Designing an antibody Fv against a Bacteroides gp53-like domain-containing protein

Target sequence: MIHSFSYCLYKISSLGTTYAKSDFSNVGTKSLGQNGYYKFPDGLLIQWGKKTSGTYSGTIYFPSSFYDTNYSLHLTCNNGNTGNDSSWIANYTSVSSSSFGYNNKYQQAANAGSNTASFYWFAIGRWK

Starting Fv, numbered sequentially along each chain: VH: EVKLLESGPGLVAPSESLSITCTISGFPLKYNNISWIRQPPGKGLEWLGVILASGNTDFNSLFKSRLSITRDNSKSQVFLEMDSLQTDDTAMYYCAKIYSGGSMDYWGQGTSVTVSS VL: EIVMTQSPKFMSTSIGDRVNITCKATQNVDDYVTWYQQKPGQSPQALIFLADQRATGVPARFTGSGSGTDFTLTINNVKSEDLADYFCLQGDDSPNTFGSGTKLEIK

Predicted complex (target, then binder):
């Protein structure tokens, strides 16, 4: 009985290092702001952000680095103009483990060009 | 183990050029962005520029006209070239791996460059 | 370019004290601020990424706070090994820019 009691105390004291808490406060590392990330212990990395307007093209650096370039990257351009029929697109142009390049374009009827609209981005891959 | 190691000439005469090699190991250079930073004696840090995995570069405007950064992924090396050195270019020169935003997680030990006649 | 105004330039403190070092950016940099420690004769070492995320192996007595333009590094319970220069860096916009540095001395 003394041996069984000591084993139970050992198991209780190790729960915070072995099992996830119900609020996930001890799971992985993360920053959950507007430009944020979640690194899961098994190697999954989810990242997201917003580029505020002001440039036609540039480089976005990730909050945390991916292991390689085998991540999936998605951009969605903000077009809040309800009075003009236009397609506003944020495109990626190049990738690295810690960044991606982008440019912003528009198409309105027969006209095309660059825009400075903000966009959201999302990337999912591995950190190890 | 992630490691960056700078190798430069040590002493350079005024008006001549500087070449520094950053040799990396412990991570694949081809997927990674590398920054160059210098620190004049007793002073703060100055960001010089970056080379992206794509080979594209961006430079501090103060140095842009004299600065070149290139990479050789097969040798795991990044190269800094700076022209027309003056005595105020005397500094410790670092290469560093970009990790979070434009910020670096691993730095080399640095290589000291002195510009004097 | 974004200027990072760091203060104080010098600070002399005692073991066990609490120290605050501040950086102010000339424009919004979100949370893309990194704090570095540079011990004498060494290259910089990252302490805090993204304003408040401790780098691996950094003691909990180092904390970062702030967003937007105002950022603070706090060192609680200062120890003798904390004798170093401290720098902020904004990594939001090119050129990336460092604060001018804070020299921390231990009495």
């Amino acid at each position: 009985m003394i041996h069984s009691f000591s084993y139970c105390l050992y198991k209780i004291s190790s729960l915070g290092t072995t099992y996830a808490k119900s609020d996930f406060s001890n799971v992985g590392t993360k920053s959950l702001g507007q430009n944020g990330y979640y690194k899961f212990p098994d190697g999954l990395l989810i990242q997201w952000g917003k580029k505020t307007s002001g440039t036609y093209s540039g480089t976005i650096y990730f909050p945390s680095s991916f292991y390689d370039t085998n991540y999936s990257l998605h951009l969605t351009c903000n077009n809040g103009n309800t009075g003009n029929d236009s397609s506003w697109i944020a495109n990626y142009t190049s990738v690295s483990s810690s960044s991606f390049g982008y440019n912003n374009k528009y198409q309105q009827a027969a006209n095309a060009g660059s825009n400075t609209a903000s966009f959201y981005w999302f990337a999912i891959g591995r950190w190890k | 183990e992630v490691k960056l190691l700078e190798s430069g000439p040590g002493l350079v005469a005024p008006s001549e050029s500087l070449s520094i090699t950053c040799t990396i190991s412990g991570f694949p250079l081809k997927y990674n962005n590398i920054s160059w930073i210098r620190q004049p004696p007793g002073k703060g840090l100055e960001w010089l520029g970056v080379i992206l995995a794509s080979g594209n570069t961006d430079f501090n405007s103060l140095f842009k006209s004299r600065l070149s950064i290139t990479r050789d992924n097969s040798k795991s090396q990044v190269f800094l070239e700076m022209d027309s050195l003056q005595t105020d270019d005397t500094a410790m020169y670092y290469c560093a791996k970009i990790y979070s935003g434009g910020s670096m997680d691993y730095w080399g030990q640095g290589t000291s460059v002195t510009v004097s006649s | 370019e974004i200027v990072m105004t760091q203060s104080p330039k010098f600070m002399s403190t005692s073991i066990g004290d609490r120290v605050n070092i501040t950086c102010k950016a000339t424009q919004n940099v979100d949370d893309y601020v990194t704090w570095y420690q540079q011990k004498p004769g060494q290259s910089p070492q990252a302490l805090i990424f993204l304003a408040d995320q401790r780098a691996t192996g950094v003691p909990a007595r180092f904390t970062g706070s702030g967003s937007g333009t105002d950022f603070t590094l706090t060192i609680n319970n200062v120890k003798s090994e904390d004798l170093a220069d401290y720098f902020c860096l904004q990594g939001d916009d090119s050129p990336n820019t460092f604060g001018s540095g804070t020299k921390l001395e231990i009495k």

All structures and binding effects described here are computed, and none is measured.

1. Q: Is VH N33Y/A53L/I98Q with VL Y32V predicted to loosen the starting design's hold on the target? A: Yes, drastically, and the candidate cannot be placed reliably. In the starting design, VH N33 in CDR-H1 hydrogen-bonds to the target's S96, S98 and S99, with VH A53 in CDR-H2 resting against S96. VH I98 lies against target Y61, and VL Y32 against target N35. Larger residues may crowd the serine loop, though any of the substitutions could be responsible.

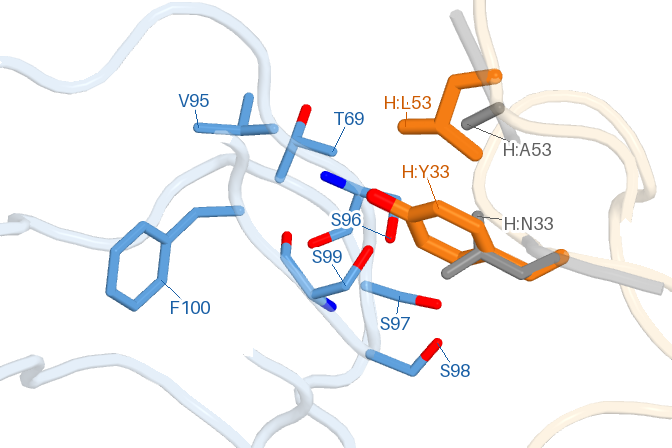
VH N33Y/A53L overlaid on the earlier pose near target S96 to S99, with old side chains gray, new ones orange and target residues blue. Only one of the repeated predictions is pictured each time, with dashes for its possible hydrogen bonds; the text goes by what most predictions agree on, which may be fewer bonds.

2. Q: What is the expected binding outcome of VH N32S/N33T/A53Y? A: Probably much weaker binding, with no dependable binding geometry. VH N32 normally hydrogen-bonds to target S97, next to the bonds from VH N33. Serine and threonine are polar but shorter than asparagine, so they may not reach, while tyrosine may overfill the alanine's space.

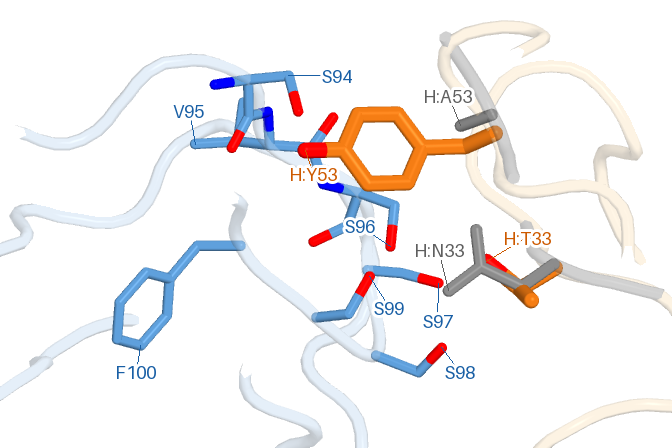
VH N33T/A53Y overlaid on the earlier pose beside target S96 to S99.

3. Q: Would switching to VH Y31G/L52Y/A53I improve predicted binding? A: No, it is a large setback, and the modelled complex is uncertain. VH Y31 leans on target D68 and T69 while its backbone bonds to S97, and VH L52 meets target Y61. Glycine could make CDR-H1 too flexible, or the bulkier CDR-H2 may not fit.

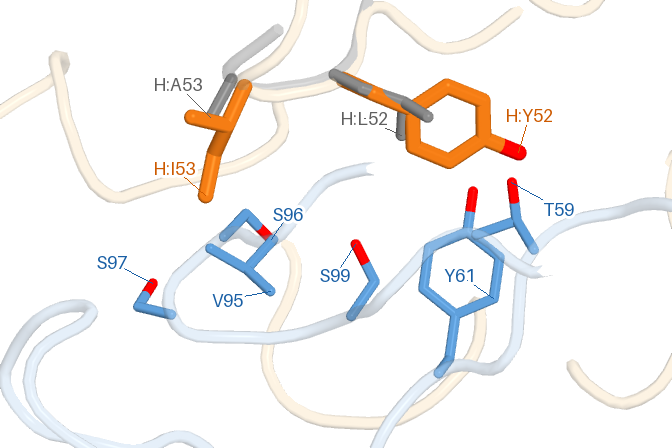
VH L52Y/A53I overlaid on the earlier pose near target T59, Y61 and S96.

4. Q: Can VH Y31D with VL Y32F/D93E/S94D out-bind the starting design in the model? A: Yes, and it becomes the best design so far. VH D31 gives up target D68 but keeps T69 and the backbone bonds to S97, so a ring seems unnecessary here. VL F32 adds target P63, a natural partner for an aromatic ring, to its N35 contact. In CDR-L3, VL D94 gains a hydrogen bond to target Y61, while VL E93 finds no lasting partner. The unchanged VL D31 also bonds to target S31. These gains plausibly add up.

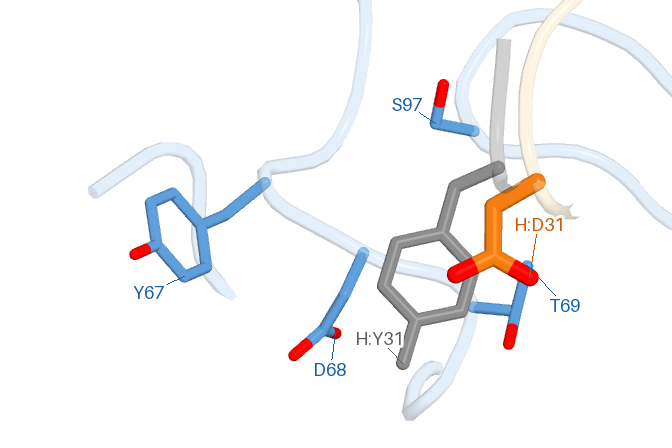
VH Y31D beside target D68, T69 and S97.

5. Q: Does VH L52F/Y99G with VL D92Y reduce the computed hold? A: No, it is about the same, so the substitutions are not kept. VH F52 covers target T59 and Y61 as leucine does. Glycine in CDR-H3 sheds VH Y99's hydrogen bonds to target K39, S64 and S65, but VH I98 and S100 form new ones to target S98 and S65. VL Y92 reaches target K51, while VL D31 loses its bond. Gains and losses may cancel.

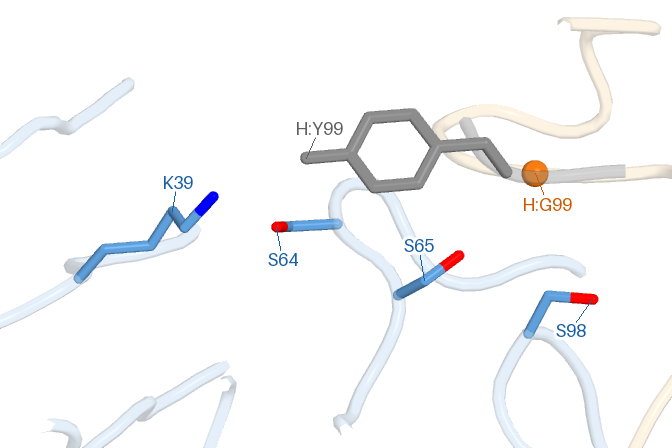
VH Y99G near target K39, S64 and S65.

6. Q: What binding should we expect from VH Y99G with VL Q53K/A55F? A: Probably little change, and the best design so far stays. Again VH G99 only grazes the target while its neighbors gain backbone bonds. In CDR-L2, VL K53 trades glutamine's hydrogen bond to target Y37 for one to S31, and VL F55 makes no steady contact. VH L52 loses target T59 and Y61, and VH N33 loses S98. This second tie suggests that VH Y99's side chain is dispensable.

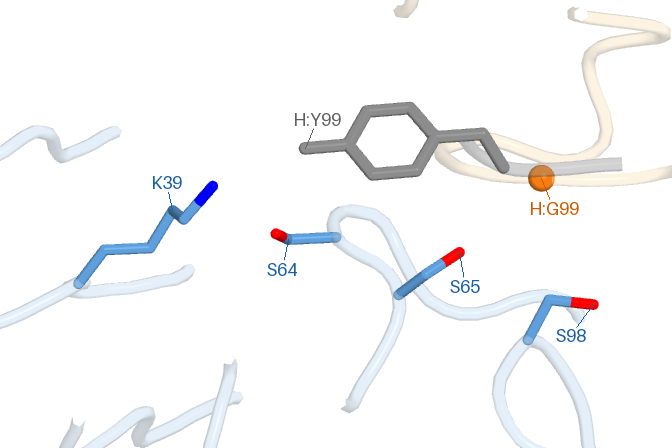
VH Y99G with target K39, S64, S65 and S98.

7. Q: Would VH L52R/A53S/S100Y with VL D30N be a predicted upgrade on the best design so far? A: No, it is a major step back, with no trustworthy placement. Arginine puts a charge where VH L52 meets target T59 and Y61. Tyrosine adds bulk where VH S100 bonds to the backbone of target P63. Either could be disruptive, though the milder changes also affect contacts: VH A53 with target S96, and VL D30's hydrogen bond to N35.

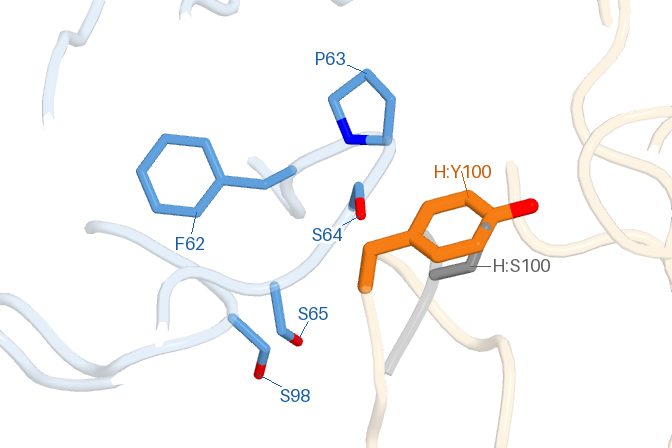
VH S100Y overlaid on the earlier pose near target F62 to S65.

8. Q: Is VH S54G/I98T/Y99F/G102R expected to out-bind the best design so far? A: No, it falls far short, and its position is unresolved. VH S54 and G102 only brush target S94 and Y61, respectively. Phenylalanine lacks VH Y99's hydroxyl, but glycine's ties argue against that loss as the cause. Likelier explanations are threonine offering target Y61 less nonpolar surface than VH I98, or arginine crowding CDR-H3.

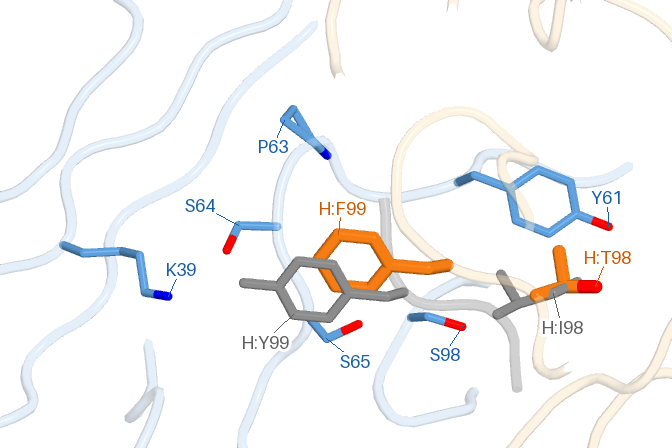
VH I98T/Y99F near target K39, Y61, S64 and S65.

9. Q: Does VH Y99N/S100M with VL L50I weaken the modelled grip? A: Yes, severely, leaving no reliable complex. Methionine replaces the small VH S100 beside the target's P63 backbone, and asparagine alters the neighboring contact with S64 and S65. VL L50 nestles against target Y37 and P63, where isoleucine's earlier branch may fit poorly. The effects cannot be separated.

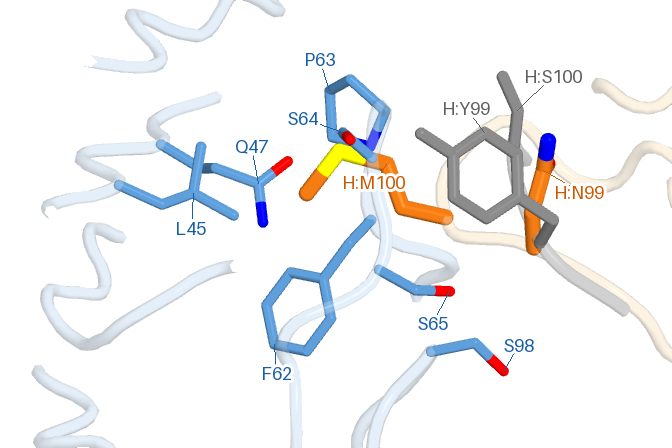
VH Y99N/S100M overlaid on the earlier pose beside target F62 to S65.

10. Q: What is the binding forecast for VH S54T/Y99F with VL D31Y/L50Q? A: Probably greatly diminished binding, and the model cannot settle on an arrangement. Glutamine puts a polar group on the rings of target Y37 and P63, which may suit VL L50 better. Tyrosine replaces VL D31, which bonds to target S31. VH S54 has little contact to lose, and the missing VH Y99 hydroxyl is again an unlikely explanation.

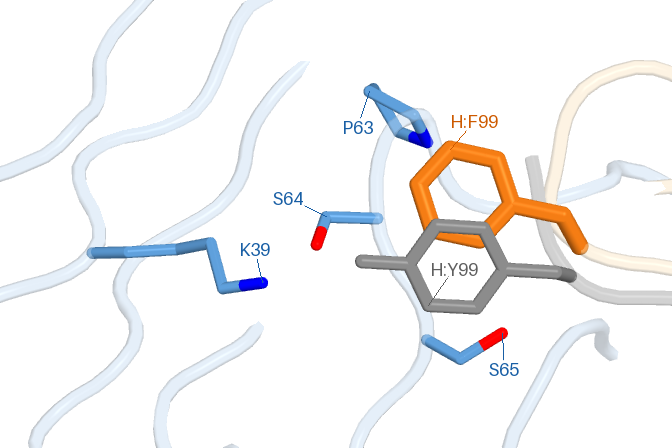
VH Y99F near target K39, S64 and S65.

11. Q: Would adopting VH I98Y/S100W with VL Q53D improve computed binding? A: No, it is far worse, and the docking is doubtful. Large rings replace VH I98 at target Y61 and VH S100 at P63, probably more than this close-fitting loop can accommodate. Aspartate may also be too short for VL Q53's bond to target Y37.

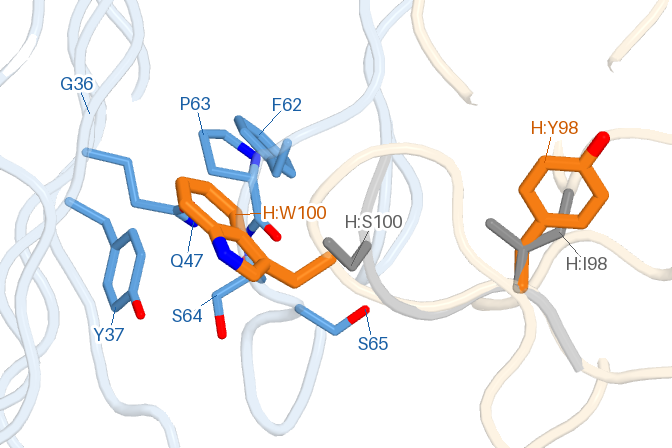
VH I98Y/S100W overlaid on the earlier pose near target Y37 and F62 to S65.

12. Q: Can VH N33D/L52F with VL Q53K bind more tightly in the model? A: Yes, and it is now the best design so far. VH D33, similar in size to asparagine, keeps the bonds to target S96 and S99 but drops S98. Its charge may strengthen bonds to serine hydroxyls. VH F52 retains target T59 and Y61, while VL K53 trades its Y37 bond for light contact with K30 and Y37. VH Y99 loses hydrogen bonds to target K39, S64 and S65, as VH I98 bonds to S98 and VH S100 engages S64 and S65. Only N33D has not appeared in a tie, but it is never tested alone.

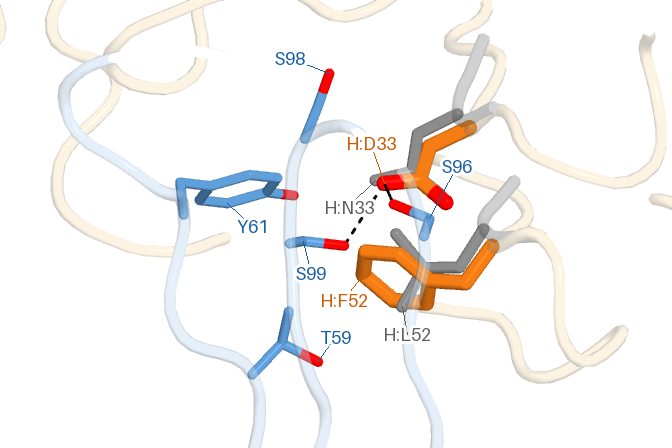
VH N33D/L52F with target T59, Y61, S96, S98 and S99.

13. Q: Is VL D31K/D92Y/N96S predicted to reduce the hold? A: No, the hold becomes firmer, and these substitutions are carried forward. VL K31 skims target S31 just as aspartate does. VL Y92 adds glancing contacts with target N35 and K50 to that with Y61, and VL S96 loses a faint Y61 contact. The unchanged VL K53 gains a hydrogen bond to the backbone of target K30. These small shifts do not clearly explain the improvement.

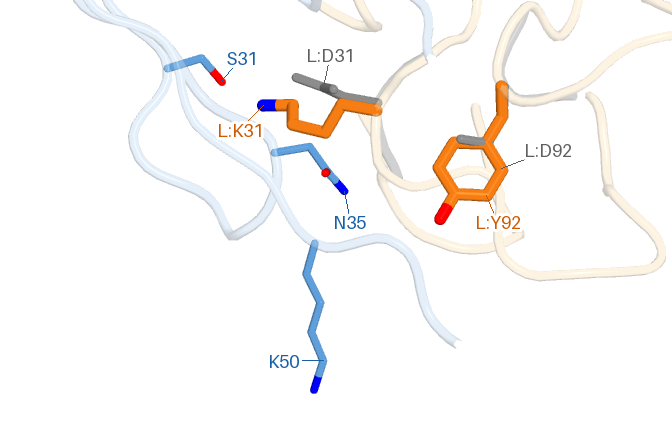
VL D31K/D92Y near target S31, N35 and K50.

14. Q: What is the likely effect on binding of VH D31I/S100T with VL L50F/D94E? A: Probably about unchanged, so the candidate is set aside. VH I31 regains target D68 and keeps the S97 backbone bonds. VH T100 preserves serine's bonds and adds target P63, while VL F50 extends to target S31. VL E94 moves its hydrogen bond from target Y61 to the T59 backbone, and VL E93 forms a salt bridge with target K51. VH G101 loses its backbone bond to target P63, which may offset the additions.

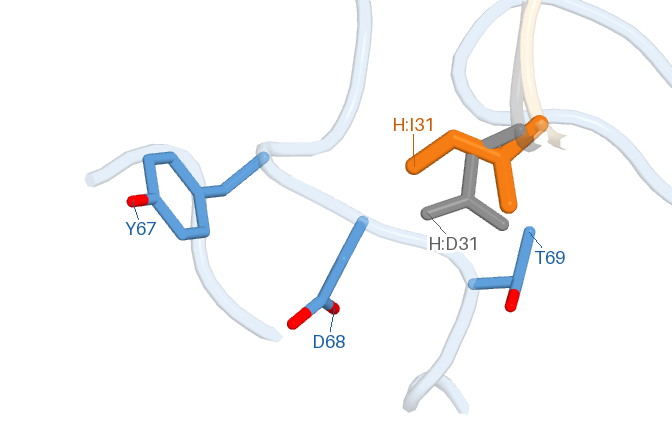
VH D31I beside target Y67, D68 and T69.

The overall best is candidate 13, predicted to bind far better than the start. It carries VH Y31D/N33D/L52F and VL D31K/Y32F/Q53K/D92Y/D93E/S94D/N96S.

Final sequence: VH: EVKLLESGPGLVAPSESLSITCTISGFPLKDNDISWIRQPPGKGLEWLGVIFASGNTDFNSLFKSRLSITRDNSKSQVFLEMDSLQTDDTAMYYCAKIYSGGSMDYWGQGTSVTVSS VL: EIVMTQSPKFMSTSIGDRVNITCKATQNVDKFVTWYQQKPGQSPQALIFLADKRATGVPARFTGSGSGTDFTLTINNVKSEDLADYFCLQGYEDPSTFGSGTKLEIK

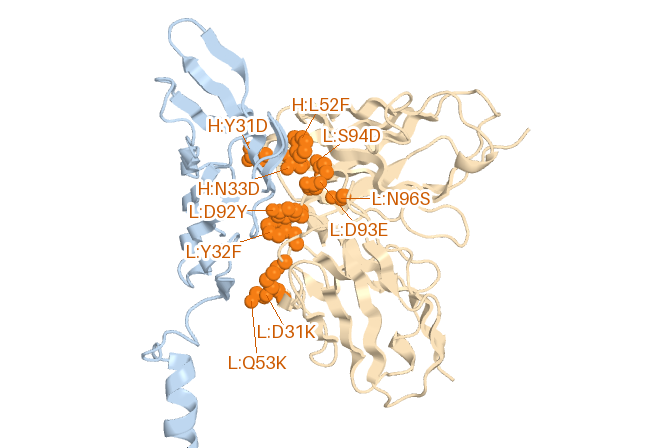
The final complex, with the target pale blue, the binder pale orange and side chains that differ from the start as orange spheres.

What does this target want? At its S96 to S99 loop, the predictions favor compact hydrogen-bonding residues: asparagine at VH 32 and aspartate or asparagine at VH 33, with alanine at VH 53. VH 31 bonds through its backbone and accepts aspartate, isoleucine or tyrosine.

Around target Y61, P63 and Y37, they favor nonpolar side chains: leucine or phenylalanine at VH 52 and VL 50, isoleucine at VH 98 and phenylalanine at VL 32. Hydrogen bonds from VL D94 to Y61, VL D30 to N35 and VL K53 to K30 complete the edges.

Along target F62 to S65, they favor a close CDR-H3 backbone, with serine or threonine at VH 100 and the original VH G101. VH Y99 appears less important than its early contacts suggest.

The predictions argue against bulk at VH 33, 53 and 100, replacing VH I98, and polar groups at VH 52 or VL 50. Each warning comes from substitutions made in groups, so it reflects a pattern rather than an isolated cause.